# Refining a minibinder against GcrA

The target was the GcrA cell cycle regulator from *Rhizobium meliloti*.

Target sequence: MRDRKPDTVIIPPHKYDLERLPFAKRLLELRPGECIWPINDGSPFLFCAAKTAGKYCQHHQSRAVAVQRIAKREK

Starting binder sequence: SKEAMVEAFIDKAEQLAENGMISEEIVEEFKENDPKDISALKKILEKVIEKNESKDPIKRKTLLAMKEMLNEMEKEEES

Structure prediction before any mutation:
């Protein structure tokens, strides 16, 4: 209905996330050194899992900055 | 076994906290309640989700994925 506001911030689909689907992992399968970005909205939840020295691969690291700015704004 | 499943979940939660996907306080919440089975874990997780109404979509999705994982572990336990 039109009265569903306010809502949590939603991560929109991205072409890169679609490309990651064949390689994505379930939460239980995710290991250290793999990108922790959630690439879909569940059922089942899938994570990017691209190899990285940090938390996110280079692509998702850039998007994490953008998400952080939105979350701070929505405070 | 029930104990093995609970331990596996908590081990995973600790790994997620090390990666910054959830806070250490959330892991401690699970440990302090001394859960004995998957059902107890689900109750704790629901409370954690309610207490952590964050607009951080990555943390939120991590918690929802943990809930999905518990549902799947419960199904495995029943088989």
């Amino acid at each position: 209905m039109r009265d569903r506001k306010p809502d949590t911030v939603i991560i929109p689909p991205h072409k890169y996330d679609l490309e990651r689907l064949p390689f994505a992992k379930r939460l239980l399968e995710l290991r250290p050194g793999e990108c922790i970005w959630p690439i879909n909205d569940g059922s089942p939840f899938l994570f990017c899992a691209a190899k990285t020295a940090g938390k996110y691969c280079q692509h998702h690291q850039s998007r994490a900055v953008a998400v952080q700015r939105i979350a701070k704004r929505e405070k | 076994s029930k104990e093995a499943m609970v331990e596996a979940f908590i081990d995973k939660a600790e790994q997620l906290a090390e990666n910054g996907m959830i806070s250490e306080e959330i892991v401690e919440e699970f440990k302090e309640n001394d859960p004995k089975d998957i059902s107890a874990l689900k109750k704790i997780l629901e409370k954690v989700i309610e207490k952590n109404e964050s607009k951080d979509p990555i943390k939120r999705k991590t918690l929802l994925a943990m809930k999905e994982m518990l549902n799947e572990m419960e199904k495995e336990e029943e088989s």

No experiment stands behind the structures or binding outcomes described here; all are computed predictions.

## Step 1: Ala8Lys/Met21Gln/Met69Gln

Following Ala8Lys/Met21Gln/Met69Gln, the binder was predicted to bind more strongly, and it became the working design. Met21, in a binder loop, had rested against target Leu30, Ile36 and Phe47. Gln21 stayed beside Ile36 and hydrogen-bonded to its backbone and to target Tyr56, suggesting that an amide suited this partly polar site. Binder Lys8 grazed target Leu28, which Gln69 touched as methionine had. No single replacement could be credited.

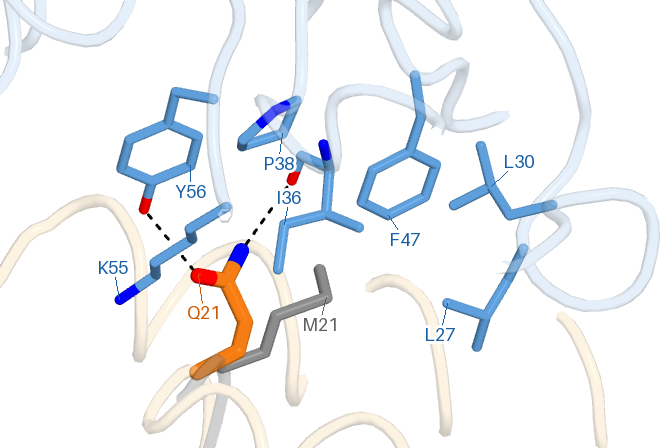
Met21Gln, with the old side chain in gray, the new one in orange and target residues, including Ile36 and Tyr56, in blue. In every panel, a dashed line is a polar contact in that particular model; the discussion ignores those that don't recur across predictions.

## Step 2: Leu16Phe/Leu64Ala

Introducing Leu16Phe/Leu64Ala raised predicted binding, and both replacements were kept. In the binder's first helix, Leu16 had touched target Leu27, whereas Phe16 reached Leu30, Ile36 and Phe47. The larger ring plausibly covered the hydrophobic patch once contacted by binder Met21. In the fourth helix, Ala64 still met target Phe45 despite its smaller size.

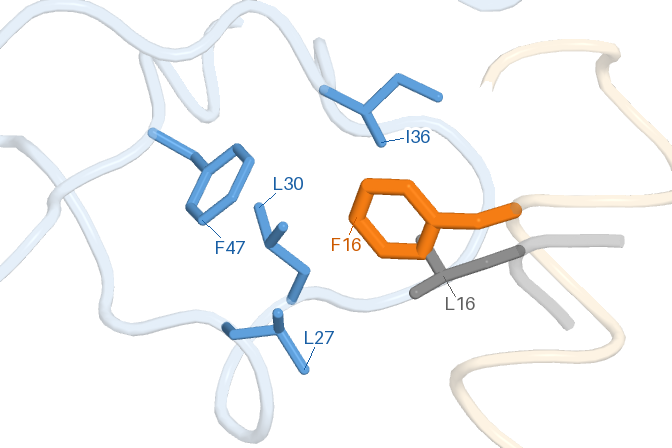
Leu16Phe with target Leu27, Leu30, Ile36 and Phe47.

## Step 3: Glu53Pro/Ser54Thr

After Glu53Pro/Ser54Thr, computed binding was better than that of the working design, so the pair was carried forward. Neither binder loop position made lasting contact with the target before or after, leaving the gain unexplained by contacts. Proline restricts backbone motion and may have steadied the loop.

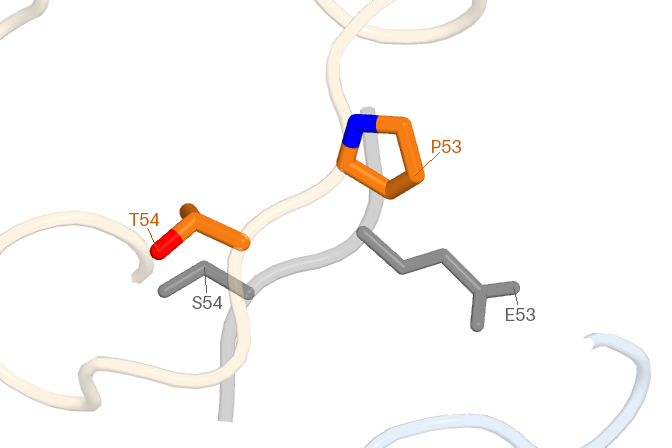
Glu53Pro/Ser54Thr, with no target residue near enough to be drawn.

## Step 4: Lys12Val/Ile58Leu

With Lys12Val/Ile58Leu, the modelled complex seemed more loosely bound, and the working design stood. In the first helix, Val12 lost the hydrogen bond that lysine had made to the backbone of target Leu30. In the fourth, Leu58 kept isoleucine's contacts with target Ile11, Trp37 and Pro38 but lost Ala64 and Val67. Leucine and isoleucine are equal in size, so the position of the branch may have mattered.

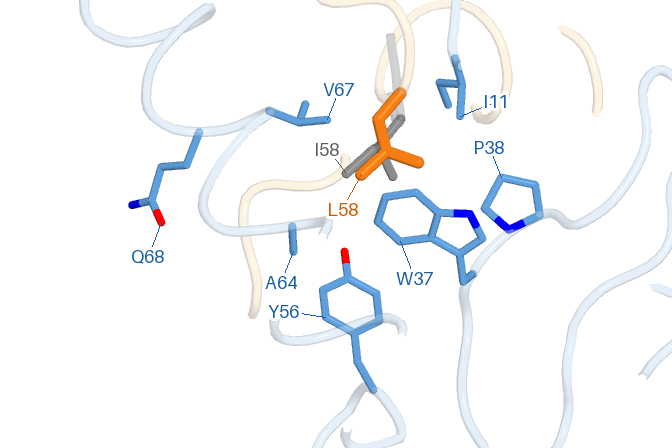
Ile58Leu with target residues including Ile11, Trp37, Pro38, Ala64 and Val67.

## Step 5: Asn19Asp/Gln21Asp/Ala65Val

Following Asn19Asp/Gln21Asp/Ala65Val, the binder was predicted to bind far more weakly, and the variant was dropped. Asp21 formed a salt bridge with target Lys55 but gave up glutamine's hydrogen bonds to Ile36 and Tyr56. Binder Asp19 also left target Ile36, and binder Phe16 lost target Leu30 and Phe47, while Val65 kept alanine's partners. The new charge pair apparently could not repay these losses.

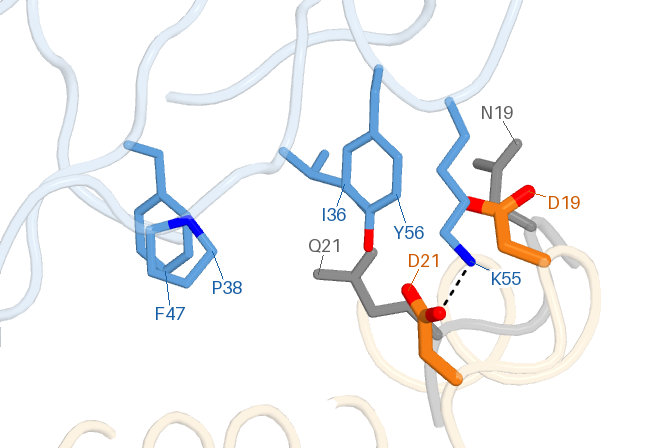
Asn19Asp/Gln21Asp with target residues including Ile36, Lys55 and Tyr56.

## Step 6: Gln15Asp/Ile58Leu

Introducing Gln15Asp/Ile58Leu lowered predicted binding, and neither replacement was kept. Gln15, in the first helix, had only skimmed the target, whereas Asp15 formed a salt bridge with target Lys55. Binder Leu58, however, retained only target Trp37 and Pro38, and binder Asn19 lost target Ile36. Reduced packing probably outweighed the added attraction.

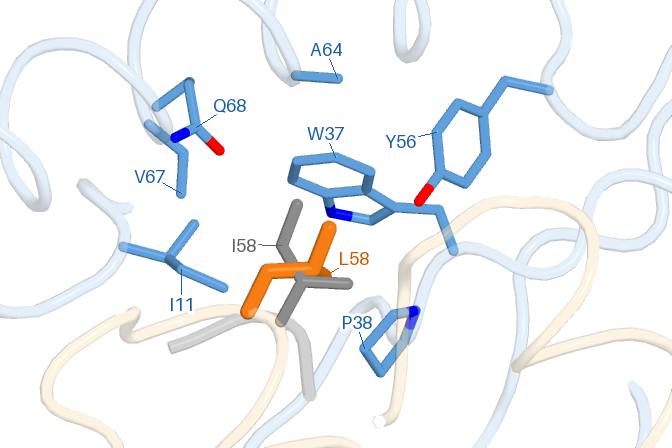
Ile58Leu with target residues including Ile11, Trp37, Pro38 and Val67.

## Step 7: Glu18Asp/Glu68Asp

After Glu18Asp/Glu68Asp, expected binding was on par with that of the working design, which stayed unchanged. Binder position 18 had no stable partner in either form. In the fourth helix, the shorter Asp68 still touched target Phe45 but lost glutamate's hydrogen bonds to the backbone of Ser43 and Phe45. Those bonds may have contributed little, as often happens where water can substitute.

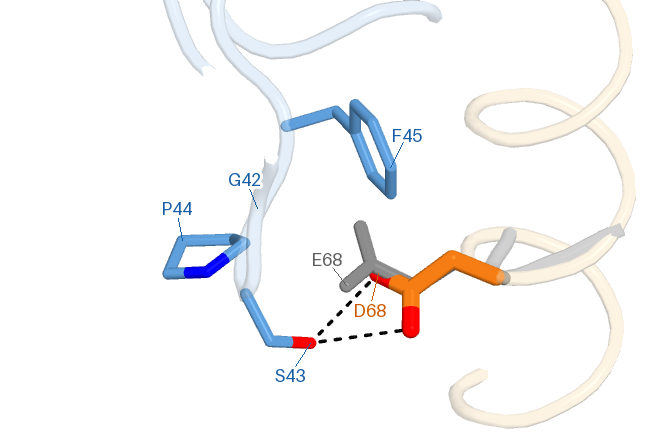
Glu68Asp with target Gly42, Ser43, Pro44 and Phe45.

## Step 8: Ala64Leu/Glu72Asp

With Ala64Leu/Glu72Asp, the modelled complex seemed about as tightly bound, and the pair was not adopted. Binder Leu64 met target Phe45 just as alanine had, while Asp72 lost glutamate's salt bridge to target Arg26. Unless the effects cancelled, neither the extra bulk nor that bridge appeared to matter much.

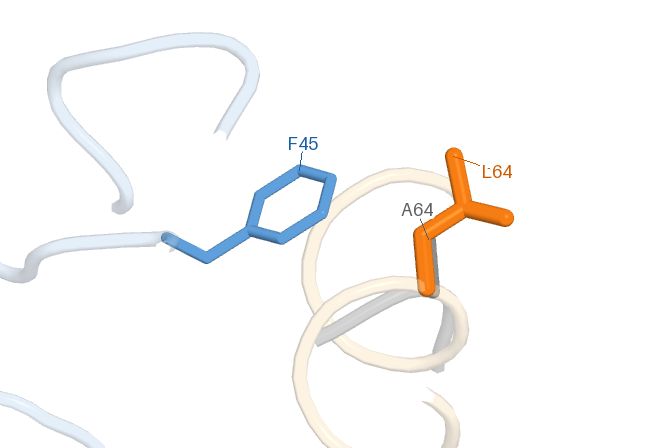
Ala64Leu with target Phe45.

## Step 9: Lys12Phe/Ile58Val/Arg60Asn

Following Lys12Phe/Ile58Val/Arg60Asn, the binder was predicted to bind more weakly, and the working design remained. Phe12 lay against target Leu27, Leu28 and Leu30, but its ring could not supply lysine's hydrogen bond. The smaller Val58 no longer reached target Ala64 and Val67. Either loss could have been responsible; binder position 60 had no persistent contact before or after.

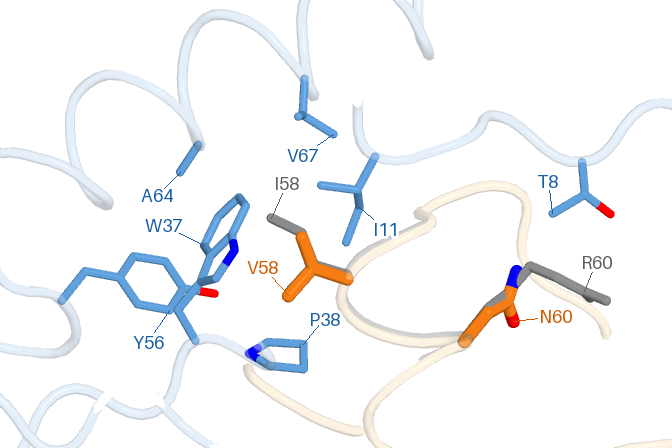
Ile58Val/Arg60Asn with target residues including Ile11, Trp37, Ala64 and Val67.

## Step 10: Phe16Tyr/Gln21Leu

Introducing Phe16Tyr/Gln21Leu sharply lowered predicted binding, and the pair was discarded. Tyr16 hydrogen-bonded to the backbone of target Leu27 but left Leu30, Ile36 and Phe47. Binder Leu21 still touched target Ile36, without glutamine's hydrogen bonds. A likely reading was a double mismatch: a hydroxyl added at a hydrophobic patch, and an amide removed from its polar partners.

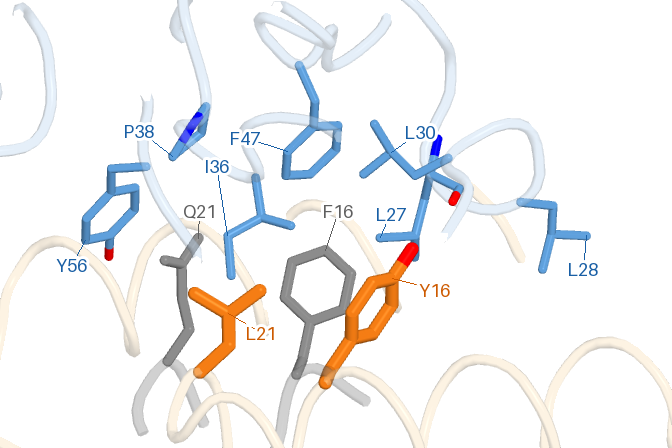
Phe16Tyr/Gln21Leu with target residues including Leu27, Leu30, Ile36, Phe47 and Tyr56.

## Step 11: Arg60Asn/Gln69Tyr

After Arg60Asn/Gln69Tyr, computed binding roughly matched that of the working design, which was retained. In the fourth helix, Tyr69 added target Arg26 to glutamine's contacts with Leu27 and Leu28, but binder Met73 lost target Leu28, perhaps making an even trade. Binder Asn60 merely brushed target Thr8.

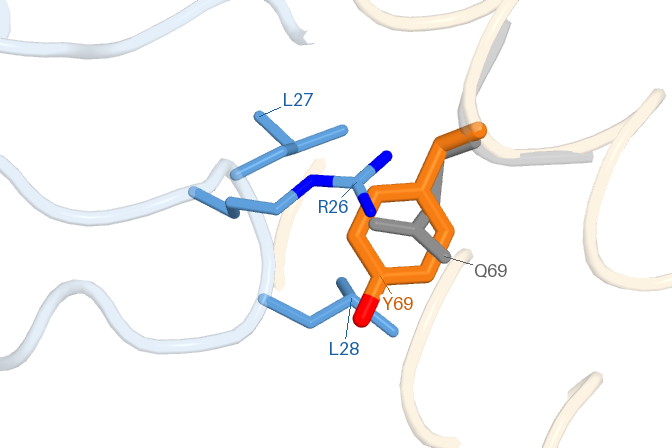
Gln69Tyr with target Arg26, Leu27 and Leu28.

## Step 12: Lys12Leu/Ile58Leu/Lys61Leu

With Lys12Leu/Ile58Leu/Lys61Leu, the modelled complex seemed more loosely bound, and the variant was set aside. Lys61, in the fourth helix, had hydrogen-bonded to the backbone of target Asn40 and formed a salt bridge with Asp41. Leucine occupied the same area but could do neither. Binder Leu12 lost the bond to target Leu30, and binder Leu58 again missed target Ala64 and Val67, so each replacement may have contributed.

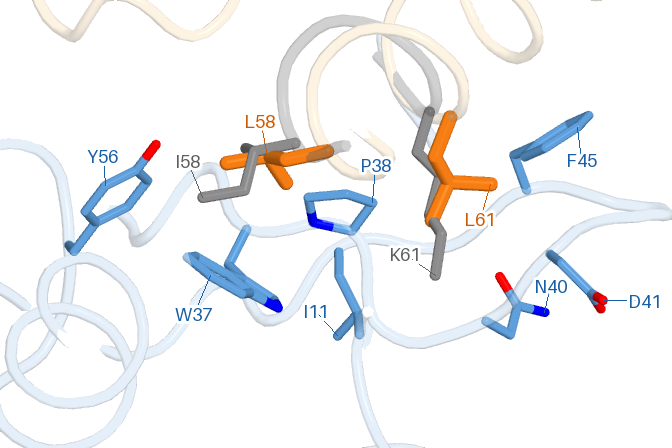
Ile58Leu/Lys61Leu with target residues including Trp37, Pro38, Asn40 and Asp41.

## Step 13: Gln21Arg/Lys61Arg

Following Gln21Arg/Lys61Arg, the binder was predicted to bind much more weakly, and neither arginine was kept. Arg21 preserved the hydrogen bond to target Tyr56, but lost the one to the Ile36 backbone and brought positive charge close to target Lys55. Binder Arg61 retained lysine's interactions and added a bond to the backbone of target Pro38. Position 21 therefore seemed the likelier cause, though it was not changed alone.

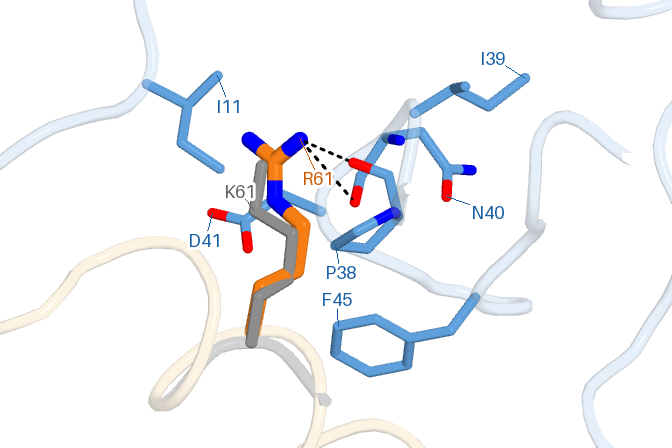
Lys61Arg with target residues including Pro38, Asn40, Asp41 and Phe45.

## Step 14: Gln21Met/Ala65Ile

Introducing Gln21Met/Ala65Ile greatly lowered predicted binding, so the working design stayed. The variant could not be placed reliably on the target, leaving no new contacts to interpret. Methionine lacked the amide with which Gln21 could bond to target Ile36 and Tyr56, and isoleucine may have crowded target Phe45 and Phe47, where binder Ala65 had fitted.

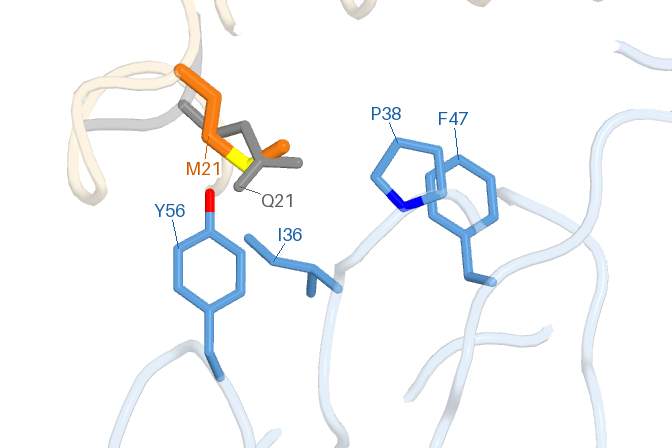
Gln21Met with target Ile36, Pro38, Phe47 and Tyr56.

## Step 15: Gln15Leu/Ile58Asn/Glu72Val

After Gln15Leu/Ile58Asn/Glu72Val, expected binding was worse than that of the working design, and nothing was carried forward. Asn58 gained a hydrogen bond to target Tyr56 but lost Ile11, Ala64 and Val67, suggesting that a polar group was a poor substitute among these hydrophobic residues. Binder Leu15 picked up target Pro32, while binder Val72 gave up the salt bridge to target Arg26.

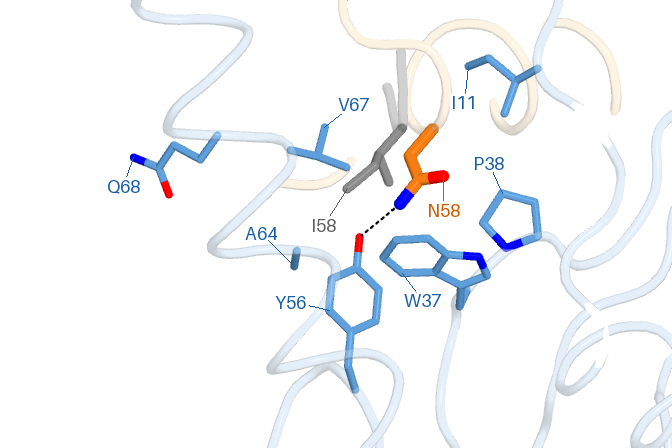
Ile58Asn with target residues including Ile11, Trp37, Pro38 and Tyr56.

## Step 16: Pro57Met/Ile58Leu/Lys61Tyr

With Pro57Met/Ile58Leu/Lys61Tyr, the modelled complex seemed far more loosely bound, and these fourth-helix replacements were dropped. Met57 lost proline's contacts with target Val9 and Val67, and Leu58 held only target Trp37 and Pro38. Binder Tyr61 made hydrogen bonds to target Asn40 and Leu46 but forfeited the salt bridge to Asp41. Its broader contacts apparently did not offset the combined losses.

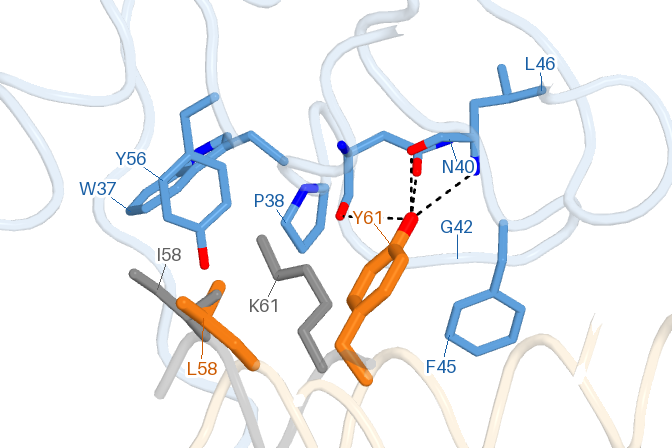
Ile58Leu/Lys61Tyr with target residues including Trp37, Pro38, Asn40, Phe45 and Leu46.

## The final design

The best design was the one reached in step 3, carrying Ala8Lys/Leu16Phe/Met21Gln/Glu53Pro/Ser54Thr/Leu64Ala/Met69Gln. It was predicted to bind far better than the starting binder, with a confidently modelled interface.

Final binder sequence: SKEAMVEKFIDKAEQFAENGQISEEIVEEFKENDPKDISALKKILEKVIEKNPTKDPIKRKTLAAMKEQLNEMEKEEES

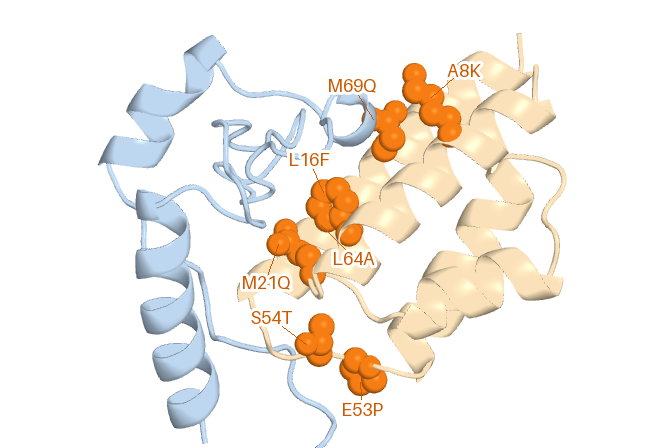
The whole final complex, with the target in pale blue, the binder in pale orange and side chains that differ from the start as orange spheres.

## What this target wanted from a binder

Because replacements always came in groups, each positional preference was an inference. The predictions favored a nonpolar ring at binder position 16, against target Leu30, Ile36 and Phe47, and a neutral glutamine at 21, bonding to target Ile36 and Tyr56. They favored isoleucine at 58, shaped to span target Ile11, Trp37, Pro38, Ala64 and Val67. Lysine appeared to suit binder positions 12 and 61, combining packing with hydrogen bonds to the target backbone and, at 61, a salt bridge to target Asp41. Binder Pro53 and Thr54 were favored together without steady target contact.

Binder positions 18, 60, 64, 68, 69 and 72 tolerated some change. The predictions argued against replacing binder Gln21 or Ile58, putting nonpolar side chains at 12 or 61 and, less certainly, enlarging Ala65 or replacing Pro57. They also disfavored gaining a salt bridge to target Lys55 at the expense of existing packing and hydrogen bonds.